A tryptophan marks this site on a glutaredoxin from Acidobacteriota, sitting in a loop just ahead of the family's Cys-x-x-Cys motif. The binder is an antibody Fv, with VH and VL each numbered sequentially. All structures and binding outcomes here are computational estimates, and none has been measured.

Target sequence: MQSSSHIGDNTPMELLVYSADWCRDCREAKRFLATHSIPYTEINIETTPGAADKVIAQTGKRGIPQFVLDGKWIQPYKPGQGFLHDEMSALFGVNANK

Starting Fv: VH: QVQLVQSGAEVKKPGSSVKVSCKASGGSITDSDLSWVRQAPGQGLEWMGWINPLLGITNYAQKFQGRVIITADESSNTAYMELNSLKSEDTAVYYCAKYGERSKDPIINGFYNYLDIWGQGTMVTVSS VL: DIVLTQTPLSLPVSLGDQASISCRSSQSLLDAFGINRLHWYLQKPGQSPKLLIYKASNRASGVPDRFSGSGSGTDFTLKISRVEAEDLGVYFCSQFSYKLQVTFGAGTKLELK

The predicted pose of the binder on its target:
């Protein structure tokens, strides 16, 4: 009986995370996603050609991390403040206390 | 402004361990990442590893992997570096140093990973 | 994996001289947003290192304007327009980028002739 594989494929969520290794806020964002078991594809701007240009084109900023959730660009940080734990918890429907 | 004050000098025998402390004041230890850097007498600077004190995430230089343990305790506002299996070539001054602040520029976000604030250093002498 | 090569390793000067110190990287330090992630530190005798220049050309707070940094990618230069006694010590370049590793150059000792 193979019911589980067909049910899981009916509601895809695509989350891309634009990041770099030198980015502390990116490490915090990835820790948040991992803690809450939220799957994502990492796009490292240092190793993926054109990725940094795409961040600038889509956001007007030289800033990471950036989330792309089902094609919608979401800035998960605020300059001077860092990763927005409460806002992202609300966005993904998870417990903010972690 | 943040200041870093390190524990006092230590004399150790080969094969023992040392644990150096680095206490932050004027700000939280978790405000930025922190590195440990050592300097043998008459030699240059050697990076040992860094820690994200908020998350406890560490990264060590390959040379020290398996011998160094870097930790942080938010409640005491203190970072630690423990070096095991000491040898005479581990005789050095050990520095803790904190990375510069996050940019507040609304167009540019990030840390640029320069070591802004340095502790005074802790001399560790390994001799029989 | 990134190697920083400083030249010269020793730079004897007279007070008032212009000094120039080179740092070459085995890989480009220009990040994907066009920022050079190369920093300079000065360690005066008996003291901790102190930040001088960050992001290749930006003077840290309190650093006199006789210090200037330049370069991009793999080749970087620190210049002192007129050396003063307080400038003596060891100059290090440093980077933090690929694979979360930190590298220092071997240092350049600025000393009196």
């Amino acid at each position: 009986m193979q019911s589980s594989s067909h049910i899981g494929d009916n509601t895809p969520m695509e989350l891309l995370v634009y990041s770099a290794d030198w980015c502390r806020d990116c490490r915090e964002a990835k820790r948040f996603l991992a803690t809450h078991s939220i799957p994502y594809t990492e796009i490292n701007i240092e190793t993926t050609p054109g990725a940094a240009d795409k961040v600038i084109a889509q956001t007007g900023k030289r800033g990471i991390p950036q989330f792309v959730l089902d094609g919608k660009w979401i800035q998960p940080y605020k300059p001077g403040q860092g990763f927005l734990h409460d806002e992202m918890s609300a966005l993904f429907g998870v417990n903010a206390n972690k | 402004q943040v200041q870093l004050v390190q524990s006092g000098a230590e004399v150790k025998k080969p094969g023992s361990s040392v644990k150096v402390s680095c206490k932050a004041s004027g700000g939280s230890i978790t405000d930025s990442d922190l590195s440990w850097v050592r300097q043998a007498p008459g030699q240059g600077l050697e990076w040992m590893g860094w820690i994200n004190p908020l998350l406890g995430i560490t990264n060590y230089a390959q040379k020290f992997q398996g011998r160094v343990i870097i930790t942080a305790d938010e409640s005491s506002n203190t970072a630690y570096m423990e070096l095991n299996s000491l040898k005479s070539e581990d005789t050095a001054v050990y520095y803790c140093a904190k990375y510069g602040e996050r940019s507040k520029d609304p167009i540019i976000n990030g840390f640029y990973n320069y070591l802004d604030i340095w502790g005074q250093g802790t001399m560790v002498t390994v001799s029989s | 994996d990134i190697v920083l090569t400083q030249t010269p390793l020793s730079l004897p000067v007279s007070l008032g001289d212009q000094a120039s110190i080179s740092c070459r990287s085995s890989q480009s330090l220009l990040d994907a947003f066009g920022i050079n992630r190369l920093h300079w530190y000065l360690q005066k005798p008996g003291q901790s290192p102190k930040l001088l220049i960050y992001k290749a050309s930006n003077r840290a707070s309190g650093v006199p304007d006789r210090f200037s940094g330049s370069g991009s990618g793999t080749d970087f230069t620190l210049k002192i327009s007129r050396v003063e006694a307080e400038d003596l010590g060891v100059y290090f370049c440093s980077q933090f980028s690929y694979k979360l590793q930190v590298t220092f150059g071997a240092g350049t000792k600025l000393e009196l002739k």

The tryptophan is target W22. To one side, a helix presents the charged residues R24, D25, R27, E28 and R31, which VH covers. To the other, VL meets the acidic E46 and a largely nonpolar patch around I45, V55 and I64. Each variant carries one substitution and is compared with the baseline, the best design up to that point.

## VL Y98R

Where Y98R is made in CDR-L3, the Fv's predicted affinity climbs. The tyrosine has no consistent contact with the target, whereas the arginine grazes D21 and E46. Elsewhere, VH R102 loses a hydrogen bond to the backbone of target Q81. A flexible polar side chain may suit this acidic edge better than a ring, although such light contacts leave the cause uncertain. Y98R joins the baseline.

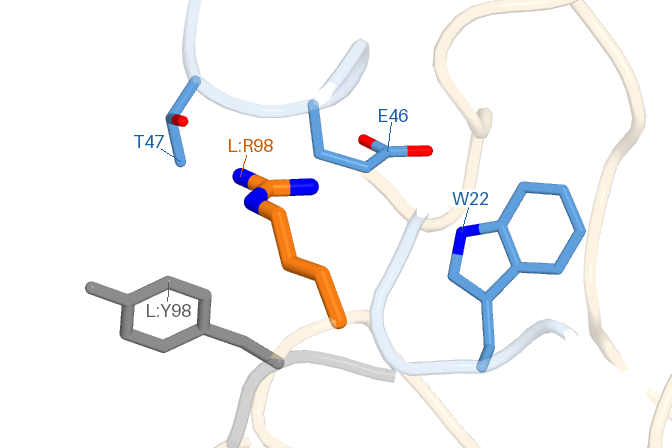
VL Y98R near target W22, E46 and T47, with the old side chain in gray, the new one in orange and target residues in blue. Each close-up shows one of several predicted models, with close polar atoms joined by dashes; some don't hold up in repeat predictions, and the text doesn't count them.

## VH N113V

In silico, the affinity of the CDR-H3 variant N113V falls far below the baseline. The asparagine only brushes target W22, while valine rests against it. Added nonpolar contact is therefore no guarantee of improvement: the loop may need the polar amide, or may accommodate a β-branched residue poorly. N113 stays.

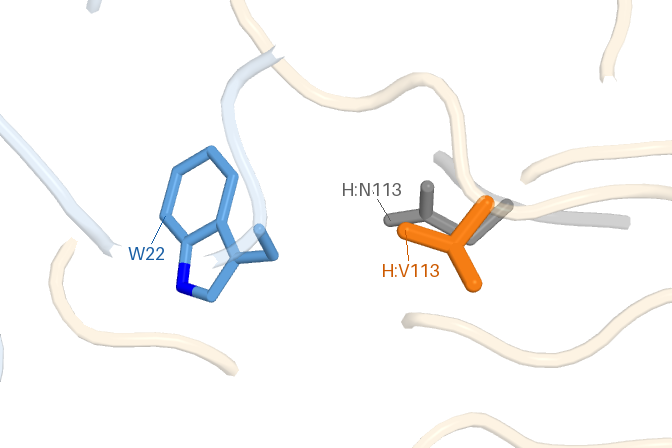
VH N113V beside target W22.

## VH I107L

I107L, also in CDR-H3, is predicted to be affinity-neutral. Both residues form the same backbone-to-backbone hydrogen bond with target R62, though VL F33 loses its contact with G63 in the variant. A main-chain bond can survive a change of side chain, which probably explains the tolerance. The baseline keeps I107.

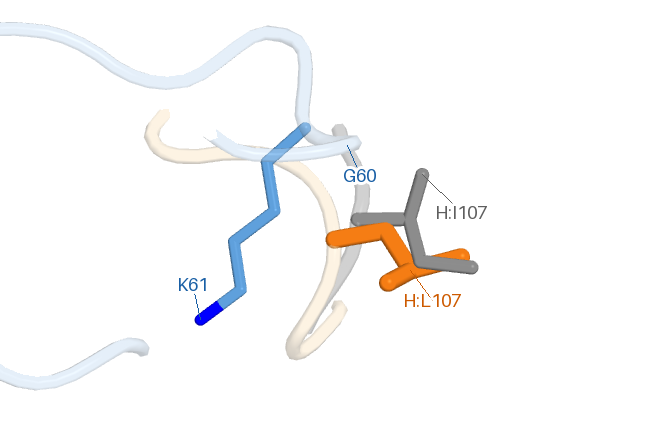
VH I107L with target G60 and K61.

## VL A32V

With A32V in CDR-L1, modelled affinity drops. Alanine lies against target I45 and E46 and makes a backbone hydrogen bond to E46. Valine keeps the packing and reaches A52, but loses that bond.

VH shifts too: G100 and N109 gain backbone hydrogen bonds with target R24 and I64, respectively, and F111 moves from R24 to W22. The extra bulk seems to nudge the Fv into a less favorable fit, and A32 is retained.

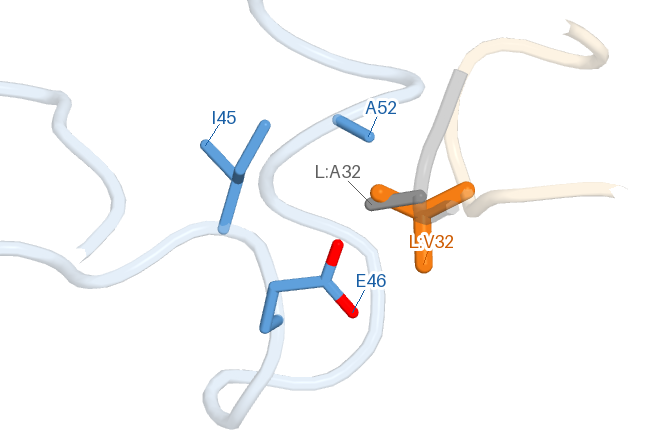
VL A32V with target I45, E46 and A52.

## VL L100K

The computed affinity of the CDR-L3 variant L100K declines relative to the baseline. Leucine packs against target D21, and lysine does the same without forming a salt bridge. Meanwhile, VH L55 trades target R27 for E28. Burying part of a charged side chain without pairing it may cost more than the nearby acid repays. L100 remains.

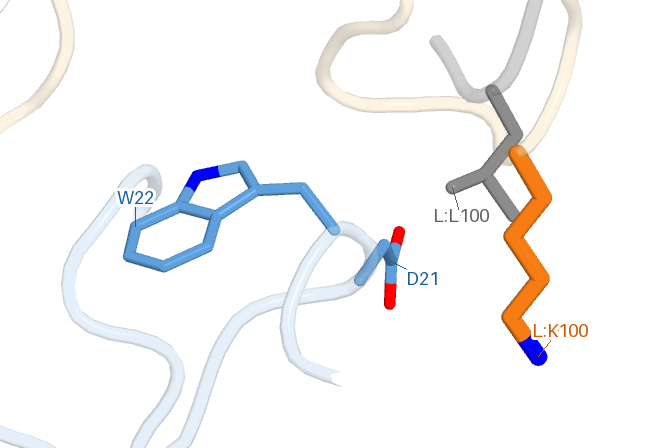
VL L100K beside target D21 and W22.

## VL F33R

F33R in CDR-L1 is predicted to reduce affinity severely. The phenylalanine nestles among target W22, I45, A52, V55, I56, R62, G63 and I64, and makes a backbone hydrogen bond to R62. With arginine, the complex cannot be modelled reliably. A charge is probably a poor match for this mostly nonpolar pocket, particularly beside R62. The substitution is discarded.

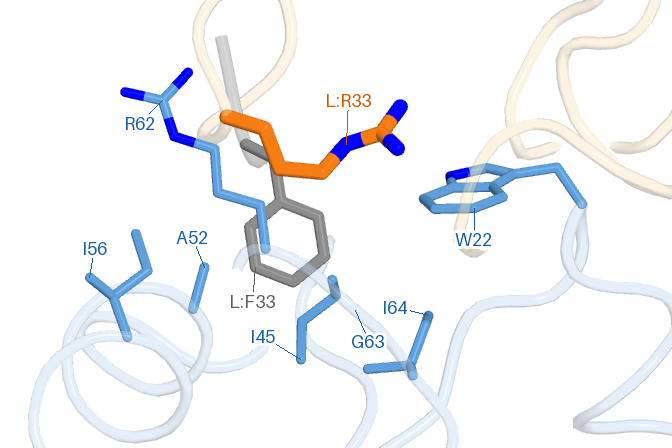
VL F33R, overlaid on the baseline pose, with target W22, I45, A52, I56, R62, G63 and I64.

## VL F33Y

When F33Y is made instead, predicted affinity plunges. Tyrosine adds only a hydroxyl to the ring that fills the pocket, yet no dependable binding pose emerges. The likely difficulty is that the hydroxyl needs both room and a hydrogen-bond partner among residues such as target A52, V55 and I56. The baseline is unchanged.

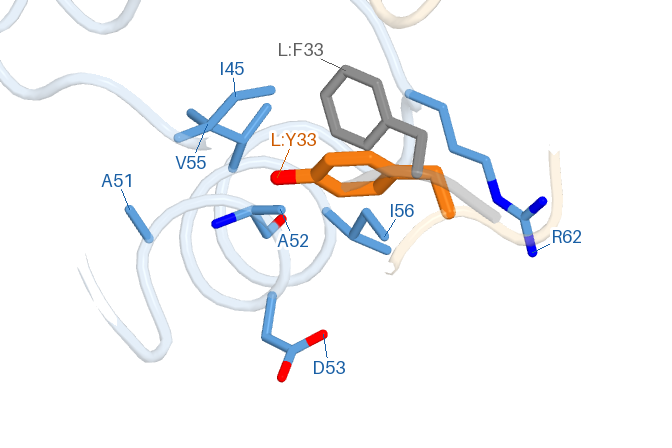
VL F33Y, overlaid on the baseline pose, with target I45, A51, A52, D53, V55, I56 and R62.

## VH D31Q

In the models, the CDR-H1 variant D31Q has an affinity on par with the baseline. Glutamine preserves the backbone hydrogen bond to target R24, and VH N109 picks up a hydrogen bond to Y77. Although the aspartate lies near an arginine, it forms no salt bridge, so its charge appears dispensable. D31Q is not carried forward.

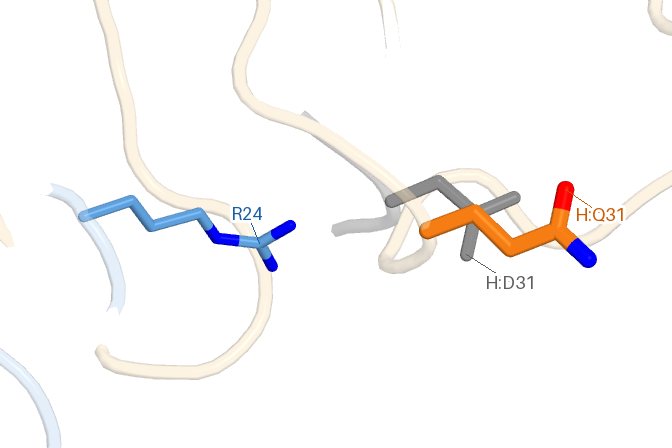
VH D31Q beside target R24.

## VH D33N

Two positions along, D33N is a strongly affinity-reducing change by prediction. The aspartate forms salt bridges with both target R24 and R27, and the asparagine variant has no trustworthy pose. Because the two side chains are nearly the same size, the result points to the negative charge as the feature that matters. D33 is kept.

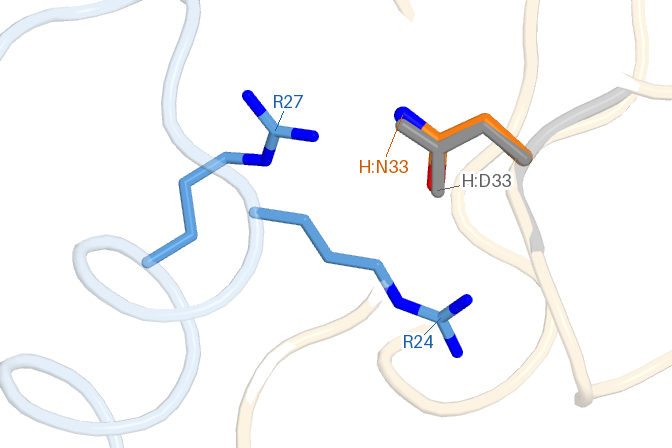
VH D33N, overlaid on the baseline pose, with target R24 and R27.

## VH D105S

With D105S in CDR-H3, expected affinity falls steeply. The aspartate makes only glancing contact with target P79, yet serine leaves the complex without a reliable pose. The target contacts do not explain this; one possibility is that D105 helps hold its own loop in shape. It remains in the baseline.

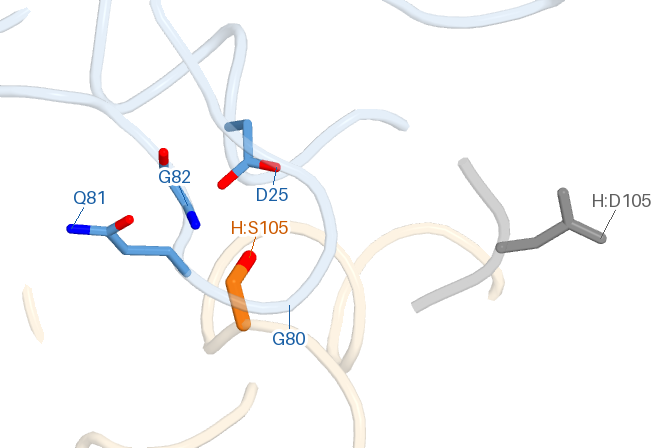
VH D105S, overlaid on the baseline pose, with target D25, G80, Q81 and G82.

## VL F33G

The computed affinity of F33G sinks far below the baseline. Glycine removes the ring that packs against target W22, I45, V55 and their neighbors, and no convincing pose is found. An empty pocket and a more flexible CDR-L1 could both contribute. Phenylalanine stays.

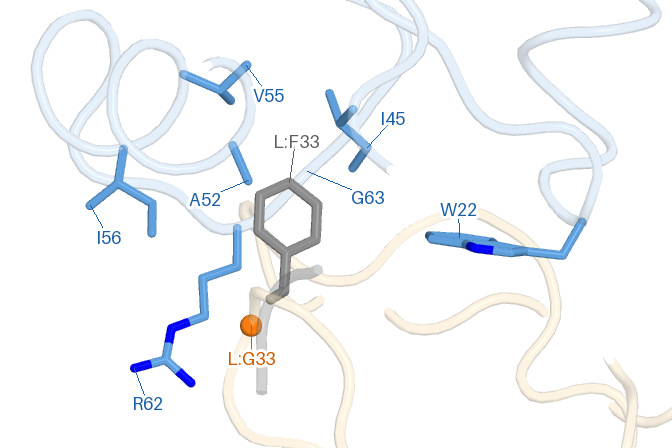
VL F33G, overlaid on the baseline pose, with target W22, I45, A52, V55, I56, R62 and G63.

## VH R102K

R102K in CDR-H3 brings a large predicted loss of affinity. Arginine packs against target D25 and G82 and forms a salt bridge with D25. Lysine scarcely reaches D25, while VH L54 gains contact with E28. Positive charge alone seems insufficient, perhaps because the bridge depends on the reach and broad hydrogen-bonding face of the guanidinium group. R102 is retained.

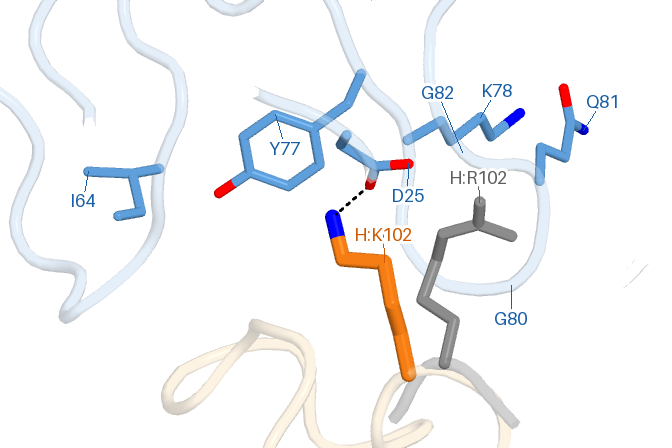
VH R102K with target D25, I64, Y77, K78, G80, Q81 and G82.

## VH N52K

Where N52K is made in CDR-H2, modelled affinity drops sharply. The asparagine sits at the fringe of target R24 and R27, and with lysine the Fv has no credible pose. A long, positive side chain facing two arginines would be expected to bring both repulsion and crowding. The variant is set aside.

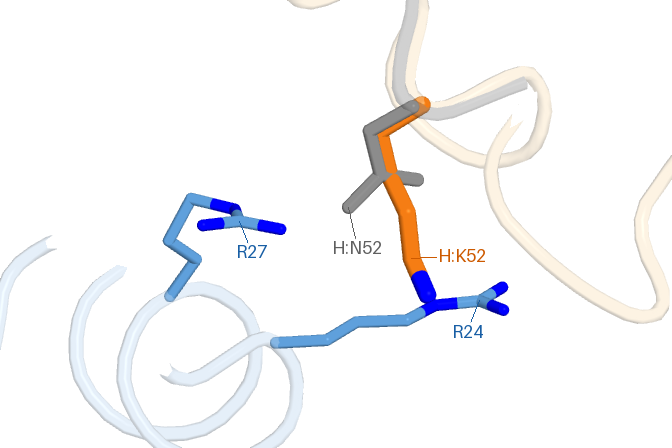
VH N52K, overlaid on the baseline pose, with target R24 and R27.

## VL R98Q

In silico, R98Q roughly matches the baseline in affinity. Like arginine, glutamine only skims target D21 and E46. VL K99 gains a backbone hydrogen bond to D21, and VH L55 shifts from R27 to E28. Since a neutral residue does about as well, the earlier gain may owe more to replacing tyrosine with a flexible polar side chain than to adding charge. R98 stays.

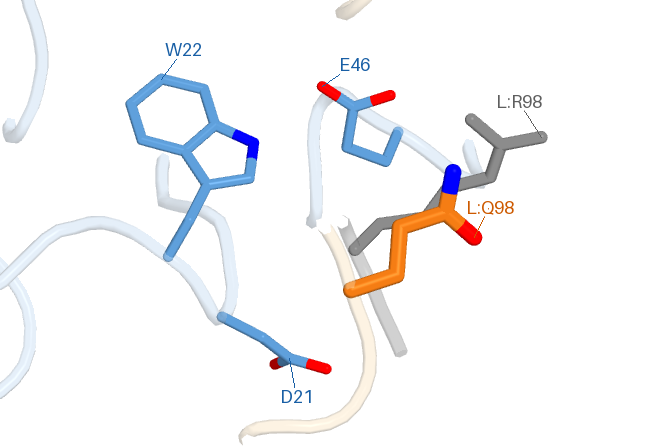
VL R98Q with target D21, W22 and E46.

## VH R102T

R102T is predicted to be affinity-reducing. Threonine packs against target P79, giving up the arginine's salt bridge with D25 and its packing on D25 and G82. Both replacements at this position lose the bridge, which supports its importance. Threonine costs less than lysine, possibly because the P79 contact partly compensates. The baseline keeps R102.

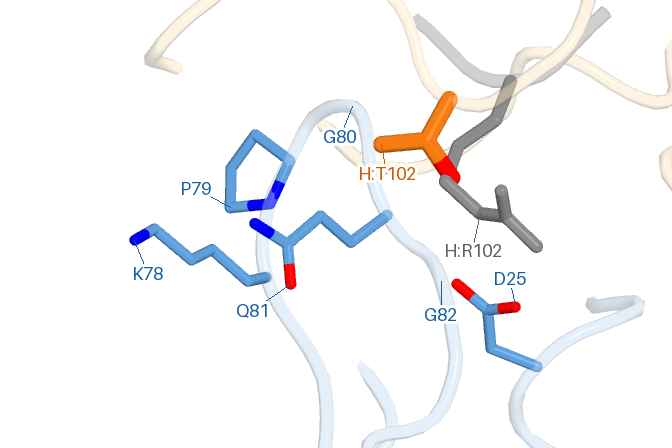
VH R102T with target D25, K78, P79, G80, Q81 and G82.

## VL F33W

With F33W, predicted affinity slips, though by less than with the other substitutions here. Tryptophan touches the same target residues as phenylalanine and keeps the backbone hydrogen bond to R62, so the contacts alone do not account for the loss. A large, mostly nonpolar ring seems enough to hold the pose, but the indole may fit less comfortably. F33 remains.

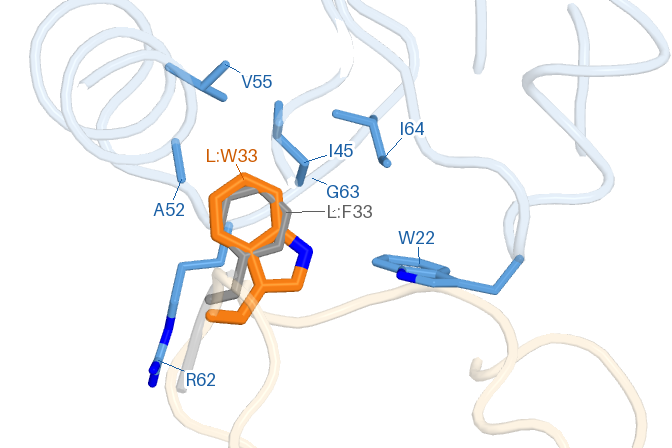
VL F33W with target W22, I45, A52, V55, R62, G63 and I64.

## VL I35E

The CDR-L1 variant I35E has a lower computed affinity than the baseline. Isoleucine makes slight contact with target R62, whereas glutamate forms a salt bridge with it, and VH R102 gains another with E28. The new bridges do not explain a decline. They may be too exposed to repay the cost of shedding water, or isoleucine may support the loop that carries VL F33. I35 is kept.

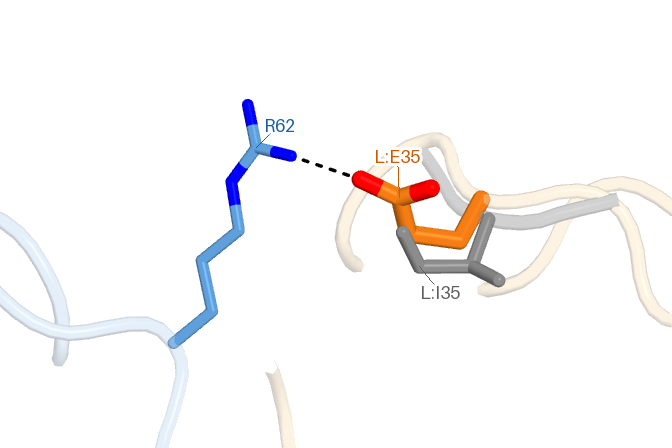
VL I35E beside target R62.

## VH N52D

N52D in CDR-H2 is predicted to enhance affinity. Where asparagine only brushes target R24 and R27, aspartate forms salt bridges with both and packs against R27. VL L100 also gains contact with W22. With little change in shape, the substitution gives the arginine pair a second acidic partner alongside VH D33. Together with the loss seen for lysine, this suggests that the position prefers negative charge. N52D joins the baseline.

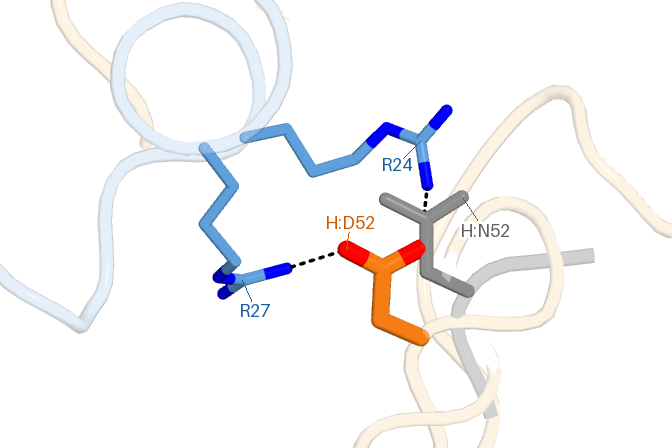
VH N52D with target R24 and R27.

## The resulting Fv

The best design overall combines VL Y98R and VH N52D. It is predicted to bind far better than the starting Fv, and its interface is modelled with confidence. In this model, VL R98 forms a salt bridge with target E46, and VH N113 hydrogen-bonds to the backbone of W22.

Final Fv: VH: QVQLVQSGAEVKKPGSSVKVSCKASGGSITDSDLSWVRQAPGQGLEWMGWIDPLLGITNYAQKFQGRVIITADESSNTAYMELNSLKSEDTAVYYCAKYGERSKDPIINGFYNYLDIWGQGTMVTVSS VL: DIVLTQTPLSLPVSLGDQASISCRSSQSLLDAFGINRLHWYLQKPGQSPKLLIYKASNRASGVPDRFSGSGSGTDFTLKISRVEAEDLGVYFCSQFSRKLQVTFGAGTKLELK

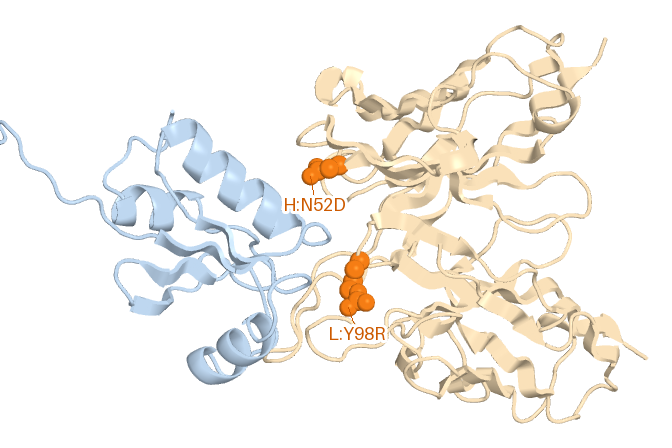
The whole final complex, with the target in pale blue, the Fv in pale orange and the side chains that differ from the start as orange spheres.

## What this target wants

The predictions favor three anchors. Target R24 and R27 want short acidic partners, supplied by VH D33 and D52. Target D25 is best met by arginine at VH 102. The pocket around target I45, A52, V55, I56 and I64 wants a nonpolar ring at VL 33, with phenylalanine the best of those tried.

Around these anchors, the models prefer a small alanine at VL 32, leucine at VL 100, isoleucine at VL 35 and a flexible polar residue at VL 98. They also favor keeping VH D105 and N113, despite their modest contacts. VH 31 and 107, which bond through the backbone, each tolerate the one substitution tested.

The changes to avoid are removing acid from the arginine pair or placing lysine against it, replacing VH R102 even with another base, and emptying the pocket or putting a charge or hydroxyl into it. Extra packing or a new salt bridge at the margins does not by itself promise better predicted binding.